# Design review: an antibody Fv against a bacterial DUF2200 family protein

The starting design was an antibody Fv modelled across a largely helical face of a bacterial DUF2200 family protein.

Target sequence: MKSTAAHDDRIAKMSFASVYPHYVTKVEKKGRTIEELHQVIEWLTGFDALELQKQIEKKSTFETFFTEATLLPQ

Starting design: VH: QVQLVQSGAEVKKPGASVKVSCKASGYTLSTQYYHWVRQAPGQGLEWMGWIIANKGLTNYAQKVQGRVTMTADTSTSTAYMDLRSLRSDDTAVYYCARQVAGTTERVWGQGTTVTVSS VL: DIVMTQTPLSLSVTPGQPASISCKSSQSLQFDDDSTPLYWYLQKPGQPPQLLIYEASNRASGVPDRFSGSGSGTDFTLKISRVEAEDVGIYYCMQDLEVPYTFGQGTKVEIK

The predicted pose of the binder on its target:
């Protein structure tokens, strides 16, 4: 897929649990760590480790994951 | 190359639990996923879930959600899969497989036969 | 769930002849321009699965070059240019684009 808009829309509709391992792979190929990725996620969303696990269990889409994050105190 | 050695065969009655271990040789700082996959007699492969060893983060297939717990002990390089409320259709060979992040490599254990019978 | 459909389910091959196995997914397996998370495994009798092909077309370490994978989107093929006795077993395609990760039904390859 060459279109950035079409790619972004498809990713947004995938579950967070499906997208997340692909991004762990990308950051580690670039020499960054899973801890750094989690720090960014926690900084952007305010989710702690328990809330992150909860979102995975309920199969939140990538889009829904960030929408619910904006409803929490930051 | 890393080797995964699993615990031995188990025979269980319906309603019991089983805990299968999977010990990896070697060490890495990279993120490690342990996957659990089972294969009923004469059937294909069914993915059950993964755990990220150093974070304890888990993702379970819906079919086993609520009955399975996956854990990892990084000090012993051992992953565990605990399956509860066993039924006869849980009879299968259970495999662990390790994936190191940033690679597509998956190394598989030898399998653990779990038999659930009345 | 992404359904993976293999054809044929059984294949009987004369030694030295080619074999071809099809795997079709119920939706595109393209993650991005660089990644198509489609895998081929061989499970020999009495053994765990072993990885043959990763990312649709790349041979895993130690896999002979008579094995090749191709395809994109929803249609994928594993080819064995010359089947040998050690190639017998059940071949599975697998996707890890989306959870739950799913396998095809398997293709049993035998020597006739």
């Amino acid at each position: 897929m060459k279109s950035t808009a079409a790619h972004d829309d498809r990713i947004a509709k995938m579950s967070f649990a499906s997208v997340y391992p692909h991004y762990v792979t990308k950051v580690e190929k670039k020499g960054r760590t899973i801890e750094e990725l989690h720090q960014v996620i926690e900084w952007l969303t305010g989710f702690d480790a328990l809330e992150l696990q909860k979102q995975i269990e309920k199969k939140s889409t990538f889009e829904t994951f960030f929408t619910e994050a904006t409803l929490l105190p930051q | 190359q890393v080797q995964l050695v699993q615990s031995g065969a188990e025979v269980k009655k319906p309603g019991a639990s089983v805990k299968v271990s999977c010990k990896a040789s070697g060490y890495t700082l990279s993120t490690q996923y342990y996957h659990w996959v089972r294969q009923a007699p004469g059937q294909g492969l069914e993915w059950m879930g993964w755990i990220i060893a150093n974070k304890g983060l888990t993702n379970y297939a819906q079919k086993v959600q609520g009955r399975v717990t996956m854990t990892a002990d990084t000090s012993t390089s051992t992953a565990y899969m605990d399956l509860r409320s066993l039924r006869s259709d849980d009879t299968a060979v259970y495999y662990c497989a390790r994936q190191v992040a940033g690679t597509t490599e998956r190394v598989w254990g030898q399998g653990t036969t779990v038999t659930v019978s009345s | 769930d992404i359904v993976m459909t293999q054809t044929p389910l059984s294949l009987s091959v004369t030694p030295g002849q080619p074999a071809s196995i099809s795997c079709k997914s119920s939706q595109s397996l393209q993650f991005d321009d660089d990644s198509t998370p489609l895998y081929w495994y061989l499970q020999k009798p009495g053994q765990p699965p072993q990885l043959l092909i990763y990312e649709a077309s790349n041979r895993a370490s130690g896999v002979p070059d008579r094995f090749s994978g191709s395809g994109s989107g929803t249609d994928f093929t594993l080819k064995i240019s010359r089947v040998e006795a050690e190639d017998v077993g059940i071949y599975y395609c697998m996707q890890d684009l989306e959870v739950p990760y799913t396998f095809g039904q398997g293709t049993k390859v035998e020597i006739k």

Every structure and binding outcome here was computed, not measured. Numbering runs sequentially along each chain, and binder residues are marked VH or VL.

VL Phe31 lay among target Ile11, Met14, His22, Tyr23 and Lys26, beside a salt bridge from VL Asp32 to that lysine. CDR-L3 met target Met14, Ser18 and His22. VH Thr31 hydrogen-bonded to target Glu28, VH Tyr33 and VH Trp50 covered target Pro21, and VH Leu57 rested against target Tyr20, Leu52, Gln53 and Ile56. This design was the first incumbent.

## 1. VL F31M

For the VL F31M mutant, predicted binding was worse than the incumbent's. The CDR-L1 phenylalanine had nestled between aliphatic and aromatic target side chains, and with methionine the complex could not be placed reliably. A flexible hydrophobic chain apparently could not replace a flat, rigid ring.

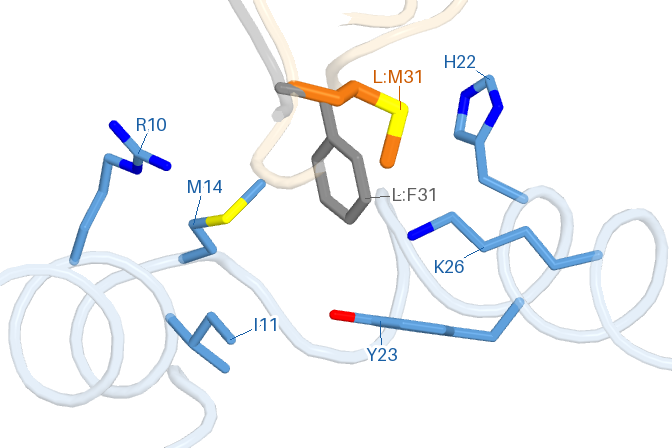
VL F31M is shown with target Arg10, Ile11, Met14, His22, Tyr23 and Lys26, the old side chain gray, the new one orange and the target's residues blue. Dashes in these pictures mark polar contacts in a single prediction; a bond that most other predictions lack is treated as absent in the text.

## 2. VH A101Y and VL F31T

With VH A101Y and VL F31T, computed binding deteriorated sharply. VH Ala101 in CDR-H3 had only grazed target Val24 and Glu28, and the mutant had no dependable pose. Losing the VL Phe31 ring was a likely cause, though the added tyrosine may also have contributed.

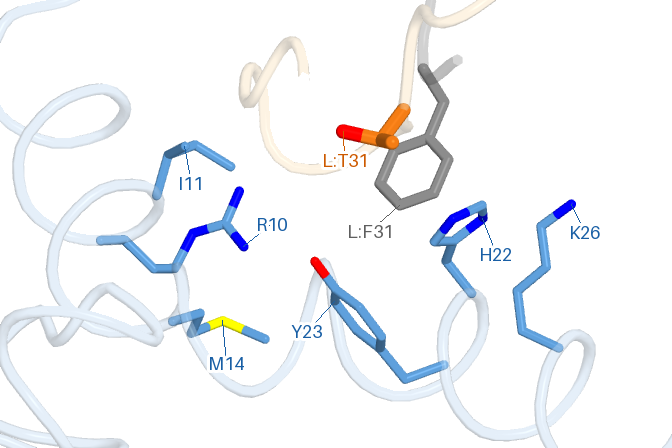
VL F31T is shown with target Arg10, Ile11, Met14, His22, Tyr23 and Lys26.

## 3. VH S30N and VH T31Y

By the model's reckoning, the VH S30N and T31Y mutant was a weaker binder than the incumbent. In CDR-H1, VH Ser30 had scarcely reached target Glu28, whereas VH Thr31 hydrogen-bonded to it and touched target Val24. The new contacts were uncertain, but tyrosine may have been too long to reproduce threonine's close polar contact.

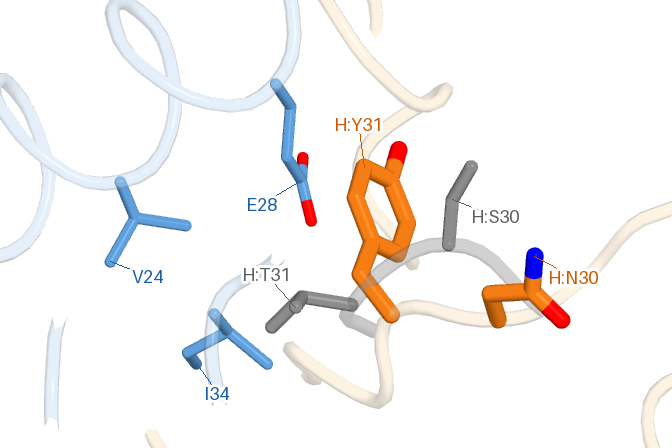
VH T31Y and S30N are shown with target Val24, Glu28 and Ile34.

## 4. VH G102Y

The model said VH G102Y weakened the interface. This CDR-H3 glycine had skimmed target Thr25 and Lys29, and no trustworthy arrangement emerged with tyrosine. The loop may have lacked room for a ring or needed glycine's backbone freedom.

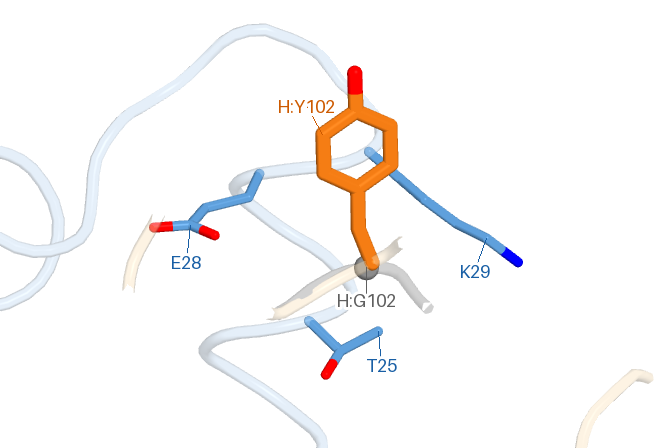
VH G102Y is shown with target Thr25, Glu28 and Lys29.

## 5. VH I52M and VL D33Y

VH I52M with VL D33Y worsened predicted binding. VH Ile52 in CDR-H2 had leaned against target Tyr20 and Ile34, while VL Asp33 in CDR-L1 just brushed target Met1 and Lys2. The mutant's placement was unclear; losing either the branched side chain or the negative charge could have mattered.

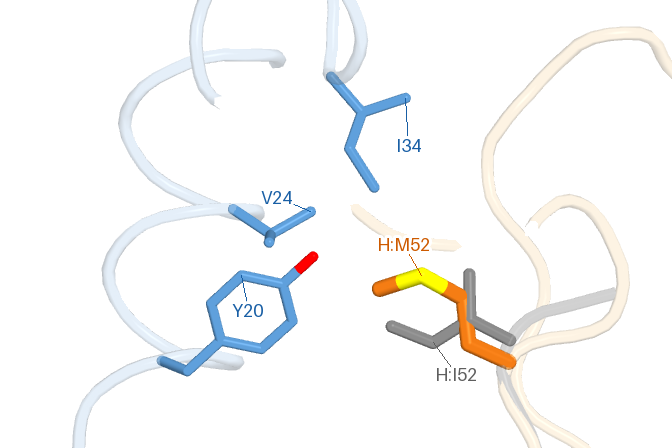
VH I52M is shown with target Tyr20, Val24 and Ile34.

## 6. VH A101S and VL D33E

For the VH A101S and VL D33E mutant, predicted binding was far better, and it became the incumbent. VL Glu33 lay against target Lys2, plausibly because glutamate reaches farther than aspartate. VH Ser101 made only faint contact with target Glu28.

Elsewhere, VH Trp50 gained contact with target Ala17, and VH Asn54 replaced VH Ile52 against target Ile34. VH Thr31 settled against target Glu28 but lost its backbone hydrogen bond there and its contact with target Val24. These modest shifts did not clearly explain so large a gain, and neither mutation could be credited alone.

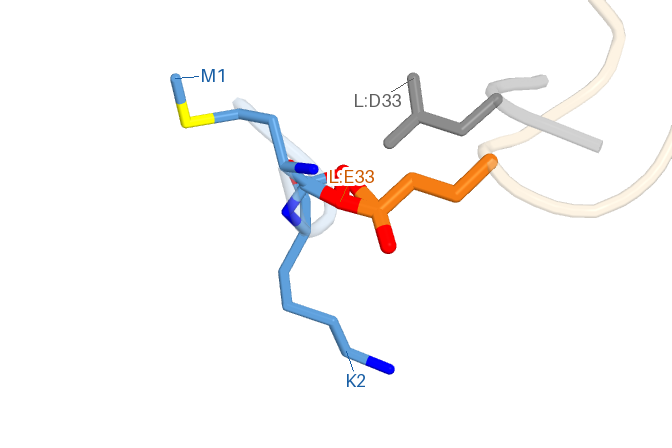
VL D33E is shown with target Met1 and Lys2.

## 7. VH Q99L

With VH Q99L, computed binding deteriorated greatly relative to the new incumbent. The CDR-H3 glutamine had hydrogen-bonded to target Thr25, which leucine's side chain cannot do, and leucine found no lasting contact. VH Ser101 gained hydrogen bonds to target His22 and Thr25, but VH Thr31 lost target Glu28 and VH Trp50 lost target Pro21. The glutamine probably helped hold VH in register.

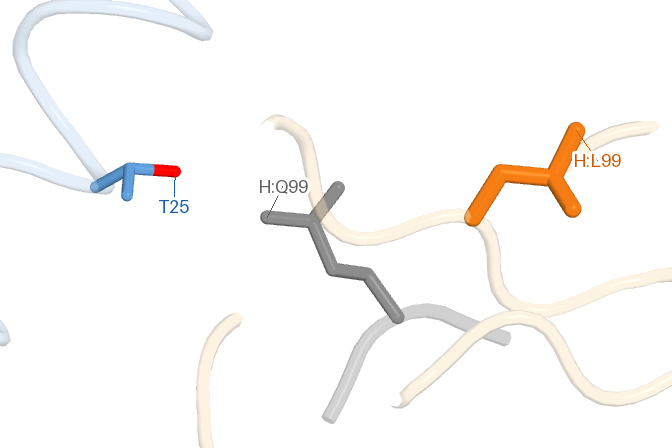
VH Q99L is shown with target Thr25.

## 8. VH T31H and VH T58Q

The model rated the VH T31H and T58Q mutant a weaker binder than the incumbent. VH His31 gave up threonine's hold on target Glu28 and found no stable partner. In CDR-H2, VH Gln58 kept the backbone hydrogen bond to target Gln53 but traded the side-chain one for packing. Contacts from VH Asn54 to target Ile34 and VH Gln62 to target Lys59 also disappeared. Either threonine's short polar side chain may have been missed.

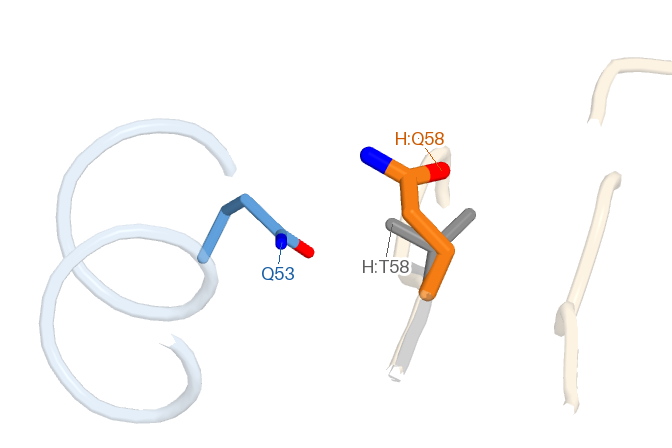
VH T58Q is shown with target Gln53.

## 9. VH K55Y

The model said VH K55Y strengthened the interface, and this mutant became the incumbent. The CDR-H2 lysine had lain along target Ile34, Glu35 and His38; tyrosine kept Ile34 and His38 and reached target Ala49 instead of Glu35. A broad ring probably suited this partly nonpolar patch better than a flexible, charged chain. VH Trp50 also gained target Ile56, while VL Glu33 lost its contact with target Lys2.

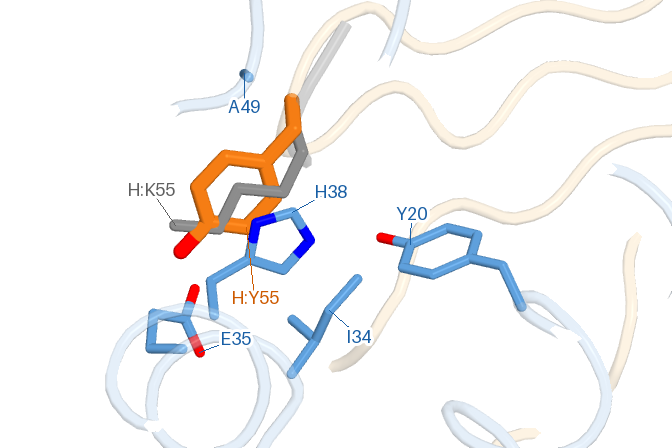
VH K55Y is shown with target Tyr20, Ile34, Glu35, His38 and Ala49.

## 10. VH Y33A and VL E98G

VH Y33A with VL E98G made predicted binding much worse. VH Tyr33 in CDR-H1 had covered target Pro21, and VL Glu98 in CDR-L3 had rested on target Met14 and Ser18. The mutant could not be positioned with confidence, perhaps because both chains lost packing surface at once.

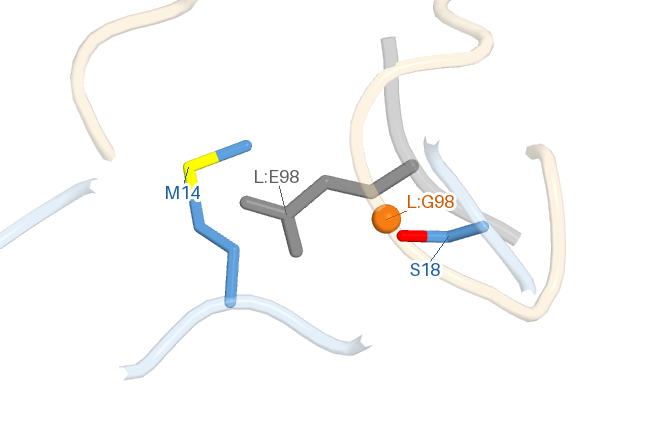
VL E98G is shown with target Met14 and Ser18.

## 11. VH N54W

For the VH N54W mutant, modelled binding was far worse. Tryptophan kept the CDR-H2 asparagine's contact with target Ile34 and added Glu35, while VH Trp50 lost target Ile56. The contacts did not explain the size of the drop, although crowding beside VH Tyr55 was possible.

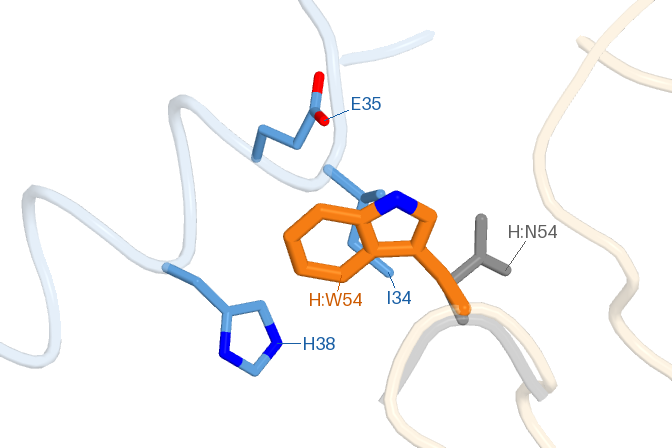
VH N54W is shown with target Ile34, Glu35 and His38.

## 12. VL F31D and VL D32N

With VL F31D and D32N, expected binding deteriorated severely, and the bound arrangement was uncertain. The pair replaced the ring with a charge and neutralized the salt-bridge partner of target Lys26. Burying a carboxylate near target Ile11 and Met14 would probably be costly.

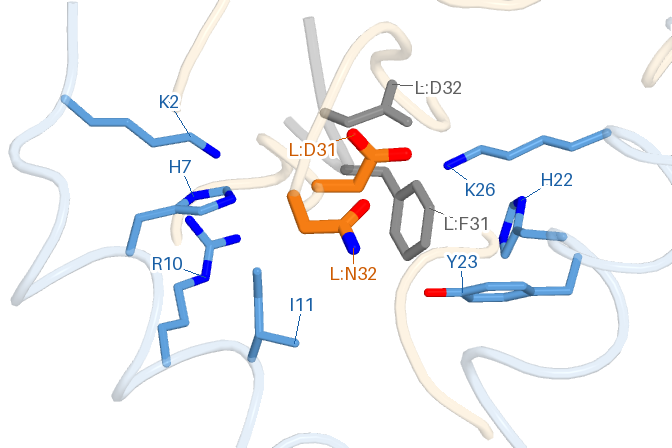
VL F31D and D32N are shown with target Lys2, His7, Arg10, Ile11, His22, Tyr23 and Lys26.

## 13. VL F31R and VL D32H

By the model's reckoning, the VL F31R and D32H mutant was a far weaker binder than the incumbent. Ring and acid were again removed, and no reliable pose resulted. Arginine may also have been repelled by target Arg10 and Lys26, but poor results with either charge suggested that the shared losses mattered more.

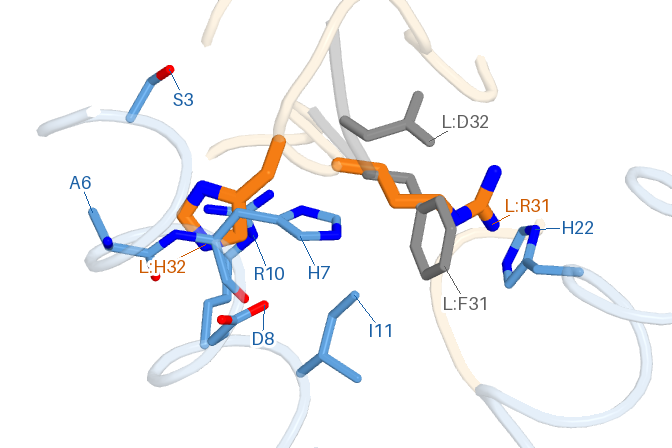
VL F31R and D32H, laid onto the earlier design's pose, are shown with target Ser3, Ala6, His7, Asp8, Arg10, Ile11 and His22.

## 14. VL L97D

The model said VL L97D left binding about the same, and the incumbent stayed. This CDR-L3 position kept its backbone hydrogen bond to target His22 and exchanged contact with target Met14 for a salt bridge to target Arg10. VL Glu98 also paired with that arginine. The new charge pairs seemingly offset the lost hydrophobic contact.

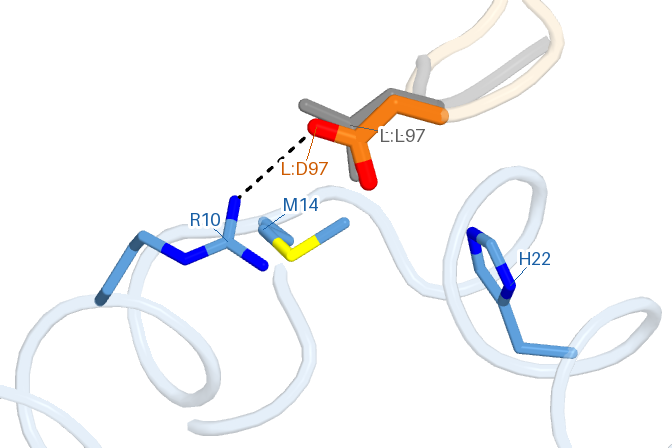
VL L97D is shown with target Arg10, Met14 and His22.

## 15. VH Y33F and VL Q30V

VH Y33F with VL Q30V worsened predicted binding. VH Phe33 still covered target Pro21, and VL Val30 in CDR-L1 retained the backbone hydrogen bond to target Arg10, so the direct contacts did not explain the decline. Farther off, VL Phe31 gained target Val19, but VH Trp50 lost target Ile56 and VL Glu98 lost target Met14, suggesting a subtle shift in seating.

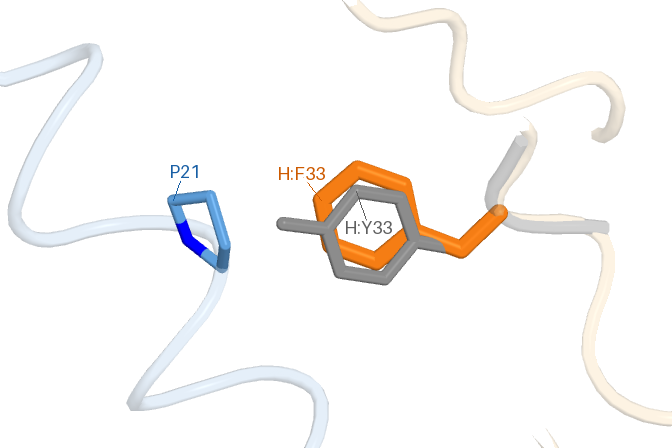
VH Y33F is shown with target Pro21.

## The final design and what the target wants

The best design carried VH K55Y, VH A101S and VL D33E. It had a confidently modelled interface and was predicted to bind far better than the start.

Final design: VH: QVQLVQSGAEVKKPGASVKVSCKASGYTLSTQYYHWVRQAPGQGLEWMGWIIANYGLTNYAQKVQGRVTMTADTSTSTAYMDLRSLRSDDTAVYYCARQVSGTTERVWGQGTTVTVSS VL: DIVMTQTPLSLSVTPGQPASISCKSSQSLQFDEDSTPLYWYLQKPGQPPQLLIYEASNRASGVPDRFSGSGSGTDFTLKISRVEAEDVGIYYCMQDLEVPYTFGQGTKVEIK

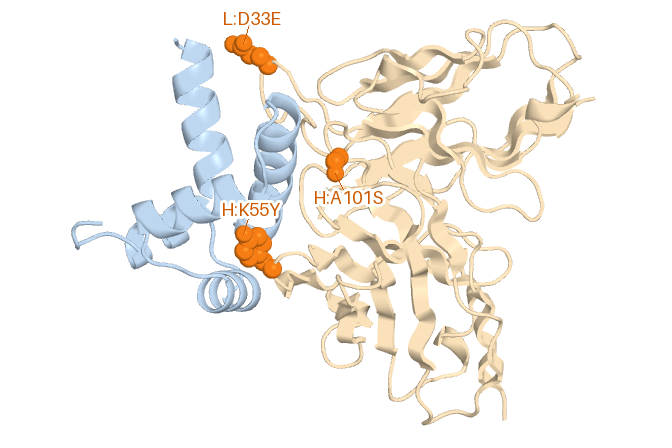
The final complex is shown with the target pale blue, the binder pale orange and the side chains that differ from the start as orange spheres.

The predictions favored aromatic rings at VL 31, beside target Ile11, Met14 and Tyr23, and at VH 55, against target Ile34, His38 and Ala49. Between these, VH Tyr33, Trp50, Ile52 and Leu57 covered the surface around target Tyr20, Pro21 and Ile56, though VH Trp50 and Leu57 were never varied.

Among polar contacts, they most clearly favored glutamine at VH 99, facing target Thr25. Evidence for threonines at VH 31 and 58, facing target Glu28 and Gln53, and an acid at VL 32, facing target Lys26, came only from paired mutations. VH Ser101 and VL Glu33 were likewise favored as a pair, while VL 97 accepted leucine or aspartate.

The predictions argued against replacing VL Phe31, removing those polar partners, or putting bulky rings at VH 54 or VH 102.